# Side-chain changes in a minibinder against a Bacteroidota transcriptional regulator

The target was an HTH-type (helix-turn-helix) transcriptional regulator from Bacteroidota, or possibly one domain of it. Its binding site was formed mainly by helices, together with a few loop residues.

Target sequence: MTDQKQIAYLERVGRMWEEVGLTFIGGKILGYLLICGKPSVSFQELVDELRVSKASVSNNIKALTGIRFIKMTKPEGSRKSYYKPNNINMADLMQERTALFDLYADVMDEGLSHLSNQDSDAAKFMTETRDFYRWMKAKMPQLLEEYRSSKNQ

Starting design, a minibinder of 67 residues: MSSAERFARLFEEKPEAIQSFFFVAFLLMDDAEALREYVDRFVKKHGLGPEDKRALESLVERVLEAR

Structure prediction before any mutation:
Amino acid sequence: MTDQKQIAYLERVGRMWEEVGLTFIGGKILGYLLICGKPSVSFQELVDELRVSKASVSNNIKALTGIRFIKMTKPEGSRKSYYKPNNINMADLMQERTALFDLYADVMDEGLSHLSNQDSDAAKFMTETRDFYRWMKAKMPQLLEEYRSSKNQ
Amino acid sequence: MSSAERFARLFEEKPEAIQSFFFVAFLLMDDAEALREYVDRFVKKHGLGPEDKRALESLVERVLEAR
Repeated sequence: MTDQKQIAYLERVGRMWEEVGLTFIGGKILGYLLICGKPSVSFQELVDELRVSKASVSNNIKALTGIRFIKMTKPEGSRKSYYKPNNINMADLMQERTALFDLYADVMDEGLSHLSNQDSDAAKFMTETRDFYRWMKAKMPQLLEEYRSSKNQ
Repeated sequence: MSSAERFARLFEEKPEAIQSFFFVAFLLMDDAEALREYVDRFVKKHGLGPEDKRALESLVERVLEAR
């Protein structure tokens, strides 16, 4: 029962990763680290449990570490690397990267200038996307303050 | 065709893919190597041509500059 639910969860996270252009195996590694019940997991355990090549695990660990979703640890005196989920504060991430919301809105404005028909479905979608990112950028400080205040209850 | 004009065409053709690109670039902003490698995967996944790739590379450089 639990093993079957674990397999289904890993595949769900893997498919979510793949749908946005990340790797299926990267998603399964993250999923496994989240639910395996261990504080950290060795490289070889990831290879064995996910039944994937060492090269694939290595590449995906590098990617996940680069986005700070996981981190590597080494027990004292050990040559072996262990991996664990990183405690990402999403509010901090959103606050740190708000400049991208204006960039994305600017890119939509630039795209609109190249469309001949401003009433097309594409133009409406670009307009809505631009407006959403501008709104999100403007509201982010207030939203993060509200969120952080809720955490003090 | 300029990179901006090519990007607009790509957004018209594949709006959900571009939204996914925005999301992943948001996640990879701190890792220039990973972000540039993502462009290669995205281009391959969606069967995009060299002009599309150049437009996405131009966007990536703007993302890295926004850091």

Each step made one change to the best design so far, which was replaced only if the variant ranked higher. All structures and effects were obtained by computation, and none was measured experimentally.

## Contacts across the binding face

Against the starting design, the Phe7Gln variant lost on predicted affinity. Phe7, in the binder's first helix, had rested against target Val107, which glutamine hardly reached. A polar amide was probably a poor substitute for an aromatic ring on this hydrophobic surface.

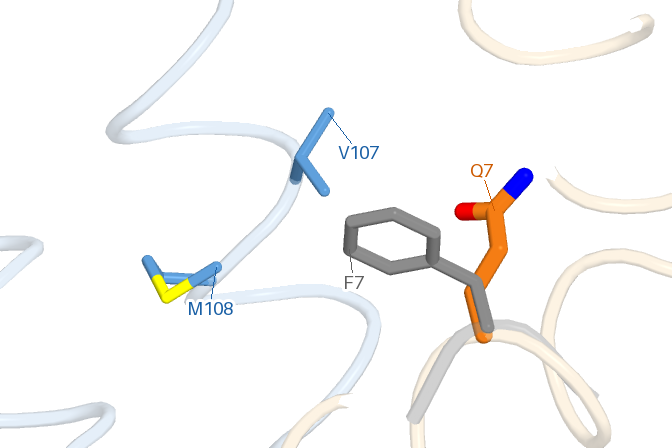
Phe7Gln beside target Val107 and Met108, with the old side chain in gray, the new one in orange and target residues in blue. Throughout, dashed lines are the polar contacts of just the one model drawn; a bond that most other predictions lack is treated as absent in the text.

Ala25Ile, in the second helix, seemed in the model to disfavor complex formation. Like alanine, isoleucine only grazed target Leu100 and Tyr104, while the binder's neighboring Val24 shifted from target Val20 to Gly21. The added bulk may have displaced the helix without providing useful packing.

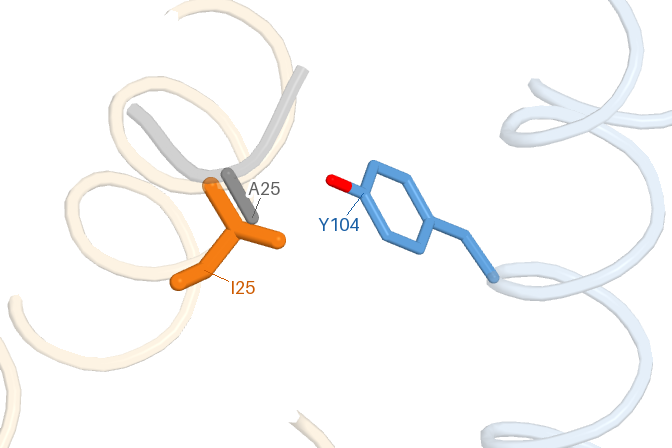
Ala25Ile beside target Tyr104.

When the Asp31Met variant was set against the starting design, its computed binding was inferior. In the binder's loop, methionine kept aspartate's contact with target Gly66 and also reached Lys62, but binder contacts with target Val20 and Glu18 were lost elsewhere. Aspartate may simply have suited this loop better than a long nonpolar chain.

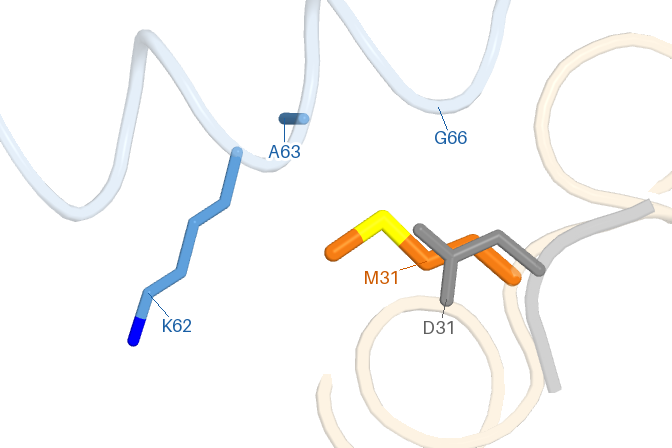
Asp31Met beside target Lys62, Ala63 and Gly66.

Checked in silico, Val63Leu looked like a large downgrade. Valine in the fourth helix had fitted against target Leu100 and Leu103, whereas leucine met Leu103 and Tyr104. Binder Gln19 also lost its hydrogen bond to target Tyr133, suggesting that the longer side chain disturbed the fit beyond its own position.

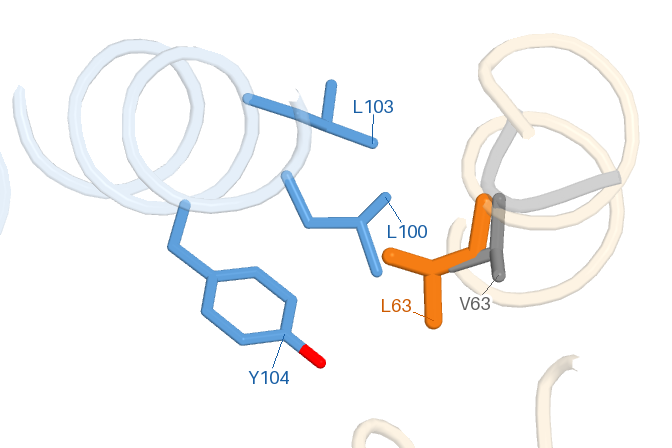
Val63Leu beside target Leu100, Leu103 and Tyr104.

## Along the binder's second helix

According to the prediction, Pro15Trp made the binder worse at holding the target. Both residues lay against target Phe125, so the large indole found no new partner, and binder Gln19 lost its hydrogen bond to target Thr129.

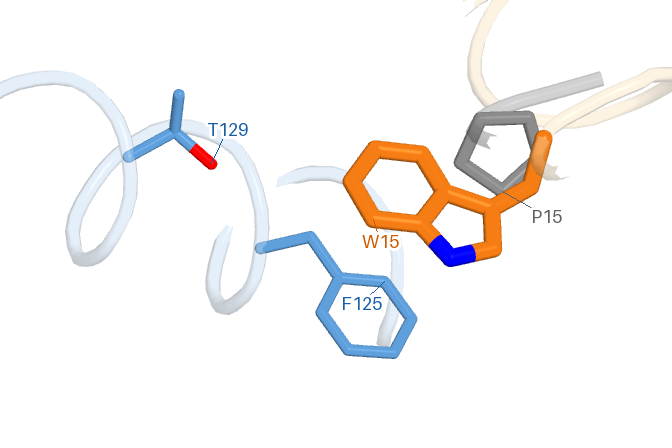
Pro15Trp beside target Phe125 and Thr129.

The Leu28Ala variant lost to the starting design on modelled affinity. Leucine had covered target Ile67, while alanine only brushed it and Gly66. Binder Leu27 came into contact with target Ile67, but apparently could not replace the lost hydrophobic packing.

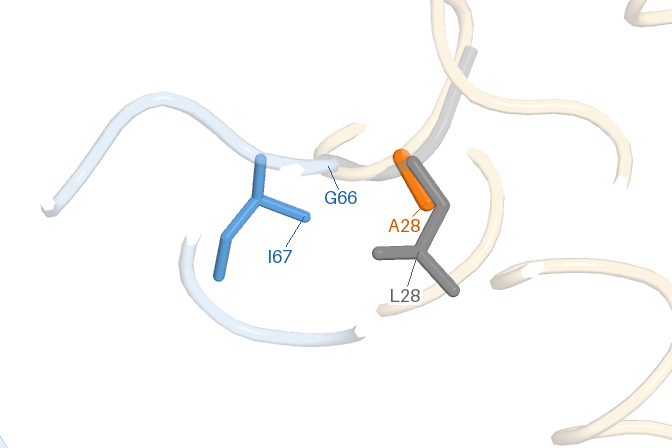
Leu28Ala beside target Gly66 and Ile67.

Phe22Ser was predicted to disfavor complex formation strongly. Phenylalanine had nestled among target Tyr104, Met108 and Tyr133, with a backbone hydrogen bond to Tyr104. The variant could not be placed reliably on the target, so its contacts were unknown, but a small polar residue plausibly left this hydrophobic pocket unfilled.

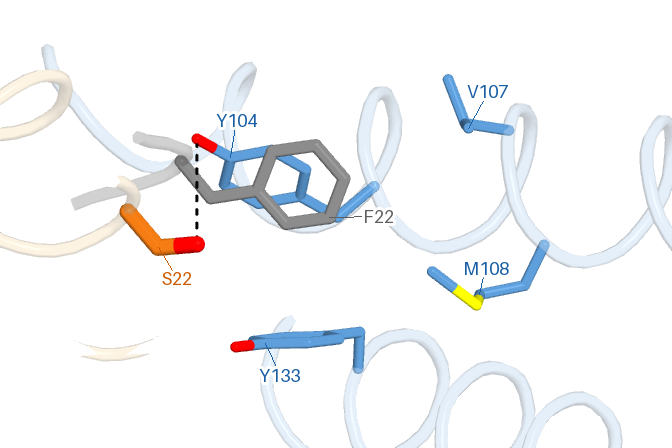
Phe22Ser with target Tyr104, Val107, Met108 and Tyr133.

Set against the starting design, Pro15Ser showed inferior predicted binding. Serine retained little of proline's contact with target Phe125. Since tryptophan had also fared worse, the position seemed to prefer proline's compact, rigid ring to either a bulky or a small polar replacement.

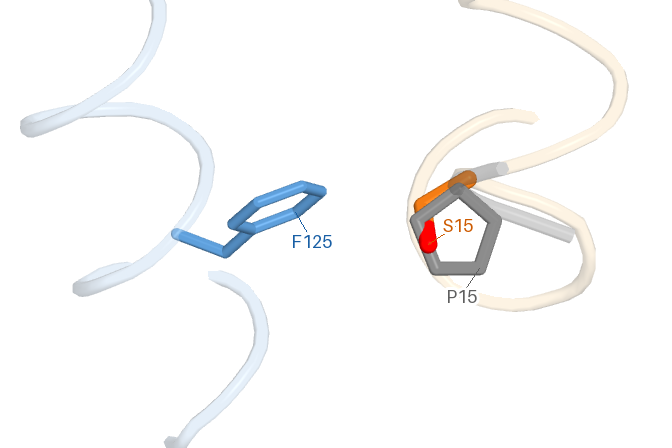
Pro15Ser beside target Phe125.

In silico, Val24Gly looked like an upgrade, and it was carried forward. Valine had pressed on target Val20 and Leu22, whereas glycine only skimmed Val20 and Gly21. However, binder Leu27 now reached target Trp17 and Val20, and binder Ser20 formed a hydrogen bond to the backbone of target Glu19. Removing the side chain may have let the helix settle more closely, outweighing the loss of hydrogen bonds from binder Tyr38 and Lys45 to the target backbone.

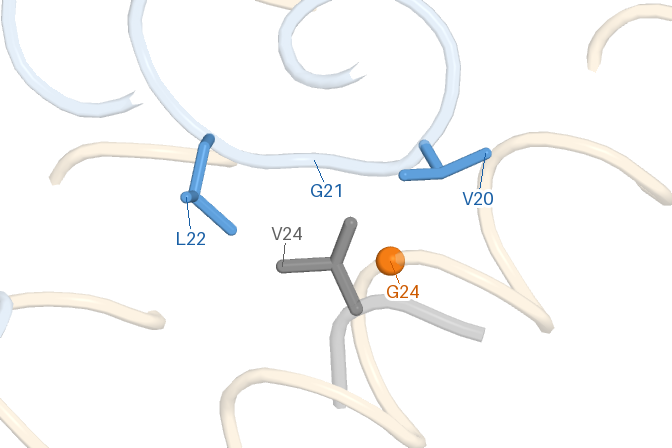
Val24Gly beside target Val20, Gly21 and Leu22.

## The target surface around Val107 and Glu110

The prediction indicated that Ala8His made the best design so far, now carrying Gly24, worse at holding the target. Alanine had sat against target Gly111. Histidine added a hydrogen bond to that residue's backbone and touched target Val107 and Glu110, while binder Glu5 parted from target His114. Despite the new contacts, the ring probably crowded a close approach between helices.

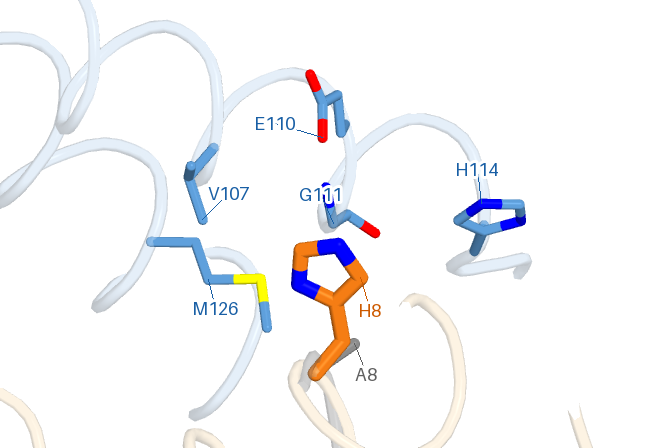
Ala8His beside target Val107, Glu110, Gly111 and His114.

Against the best design so far, Phe7Tyr lost on computed affinity. The ring still met target Val107, but binder Phe11 separated from target Phe125, and binder Ser20 lost its hydrogen bond to target Glu19. Together with the glutamine result, this suggested that position 7 preferred a wholly nonpolar side chain.

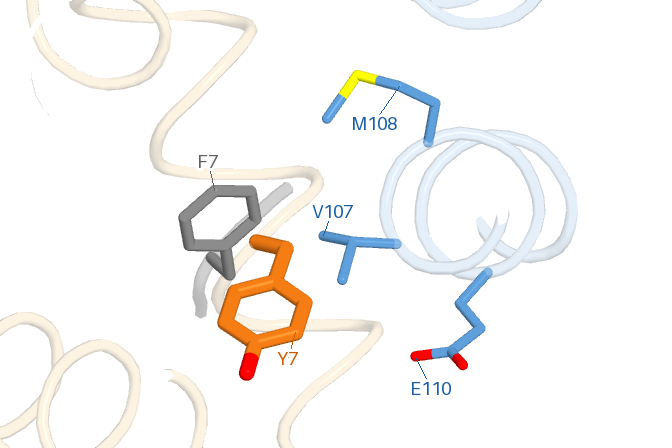
Phe7Tyr beside target Val107, Met108 and Glu110.

Arg62Glu appeared in the model to disfavor complex formation by a wide margin. Both side chains lay along target Leu103, but only arginine formed a salt bridge with target Glu110. Reversing the charge likely turned attraction into repulsion on a target helix that also carried Asp106.

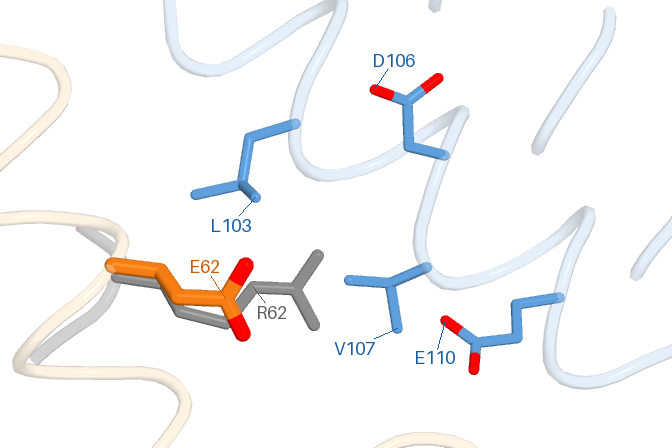
Arg62Glu beside target Leu103, Asp106, Val107 and Glu110.

## The target patches at Leu100, Val20 and Ile67

When Met29Tyr was compared with the best design so far, its predicted binding was about the same, and it was not retained. Tyrosine preserved methionine's packing against target Arg97 and Leu100 and added a hydrogen bond to the backbone of Glu96. That bond may only have repaid the cost of removing water from the polar groups.

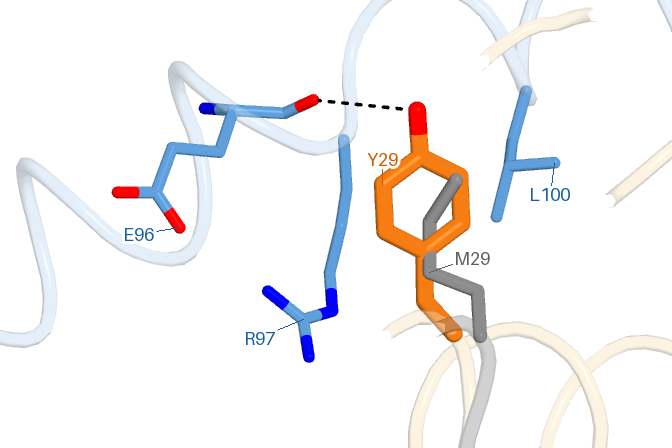
Met29Tyr beside target Glu96, Arg97 and Leu100.

Checked computationally, Ala66Lys looked neutral and was also set aside. Alanine had scarcely reached target Ala99 and Leu100, whereas lysine stretched across both and Leu103. The cost of ordering a flexible chain near the binder's end may have offset the added contact.

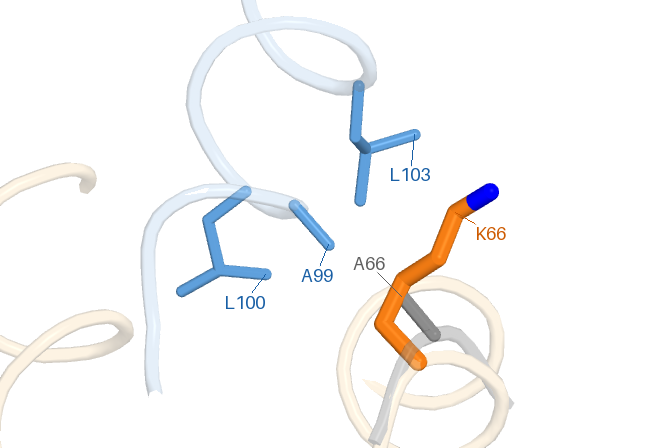
Ala66Lys beside target Ala99, Leu100 and Leu103.

According to the prediction, Phe23Leu left the binder no better or worse at holding the target, so phenylalanine stayed. Its ring had been only marginally in touch with target Val20 and Tyr133. Leucine engaged Val20 more fully, but binder Leu27 lost target Trp17, perhaps an even exchange.

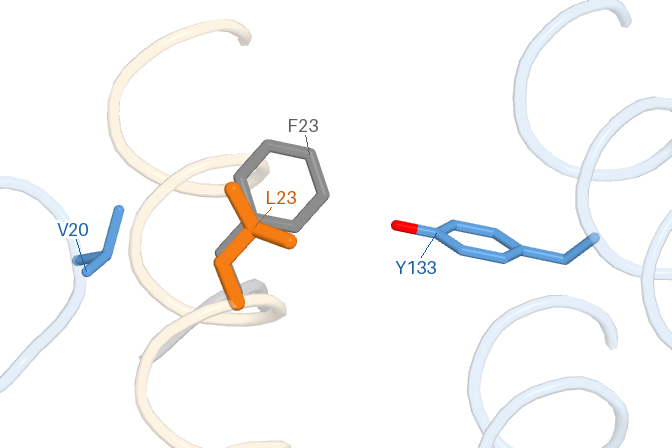
Phe23Leu beside target Val20 and Tyr133.

Against the best design so far, the Ala34Val variant won on predicted affinity and was kept. Alanine in the third helix had made only glancing contact with target Ala63 and Ile67. Valine fitted against both, and binder Asp30 also gained contact with target Ile67. The modest increase in size probably filled a hydrophobic gap.

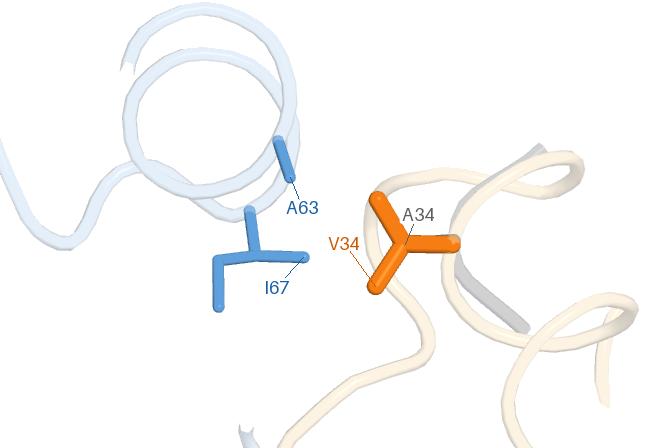
Ala34Val beside target Ala63 and Ile67.

Relative to the design carrying Gly24 and Val34, Met29Ile was computed to disfavor complex formation greatly and was discarded. Isoleucine still touched target Arg97 and Leu100, so the local contacts did not explain the result. Farther away, binder Gln19 lost its hydrogen bonds to target Thr129 and Tyr133, and binder Pro15 left target Phe125. Unlike methionine and tyrosine, isoleucine branches at the β-carbon, which may have shifted the second helix.

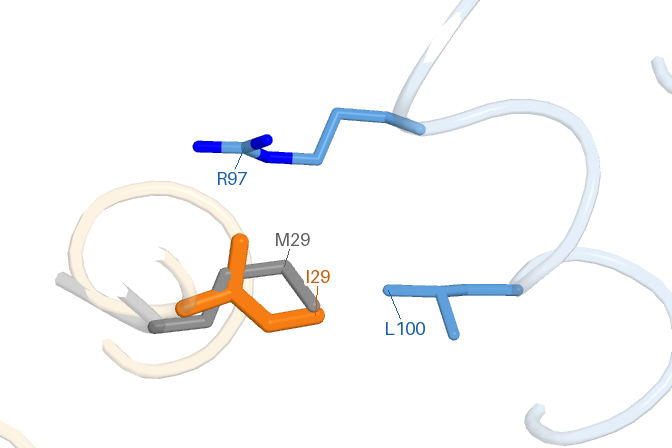
Met29Ile beside target Arg97 and Leu100.

## The interface as a whole

The best design overall was Val24Gly + Ala34Val. Its predicted binding was far better than that of the starting design, and its interface was modelled with confidence.

Final sequence: MSSAERFARLFEEKPEAIQSFFFGAFLLMDDAEVLREYVDRFVKKHGLGPEDKRALESLVERVLEAR

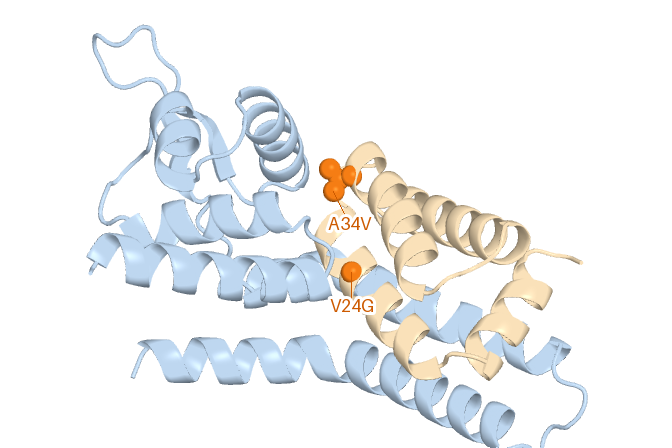
The final complex, with the target in pale blue, the binder in pale orange and the Val24Gly + Ala34Val changes as orange spheres.

The predictions favored a hydrophobic interface built around the binder's second helix. Phe22 occupied the pocket formed by target Tyr104, Met108 and Tyr133, supported by a nonpolar ring at binder position 7, proline at 15, leucine at 28 and valine at 63. Position 29 accepted methionine or tyrosine, and Arg62 supplied a positive charge opposite target Glu110. Binder Phe11 and Phe26 added packing, Gln19 hydrogen bonds, and Asp30 salt bridges to target Arg68 and Arg97, although these binder positions were never varied.

The predicted gains came from adjusting size: glycine at binder position 24, facing target Val20 and Gly21, and valine at 34, facing target Ala63 and Ile67. The predictions argued against added bulk at binder positions 8, 15 and 25 and against methionine at 31. They argued most strongly against serine at 22, isoleucine at 29, a negative charge at 62 and leucine at 63. Extra contacts alone were a poor guide, and the models favored side chains that suited the available space and charge.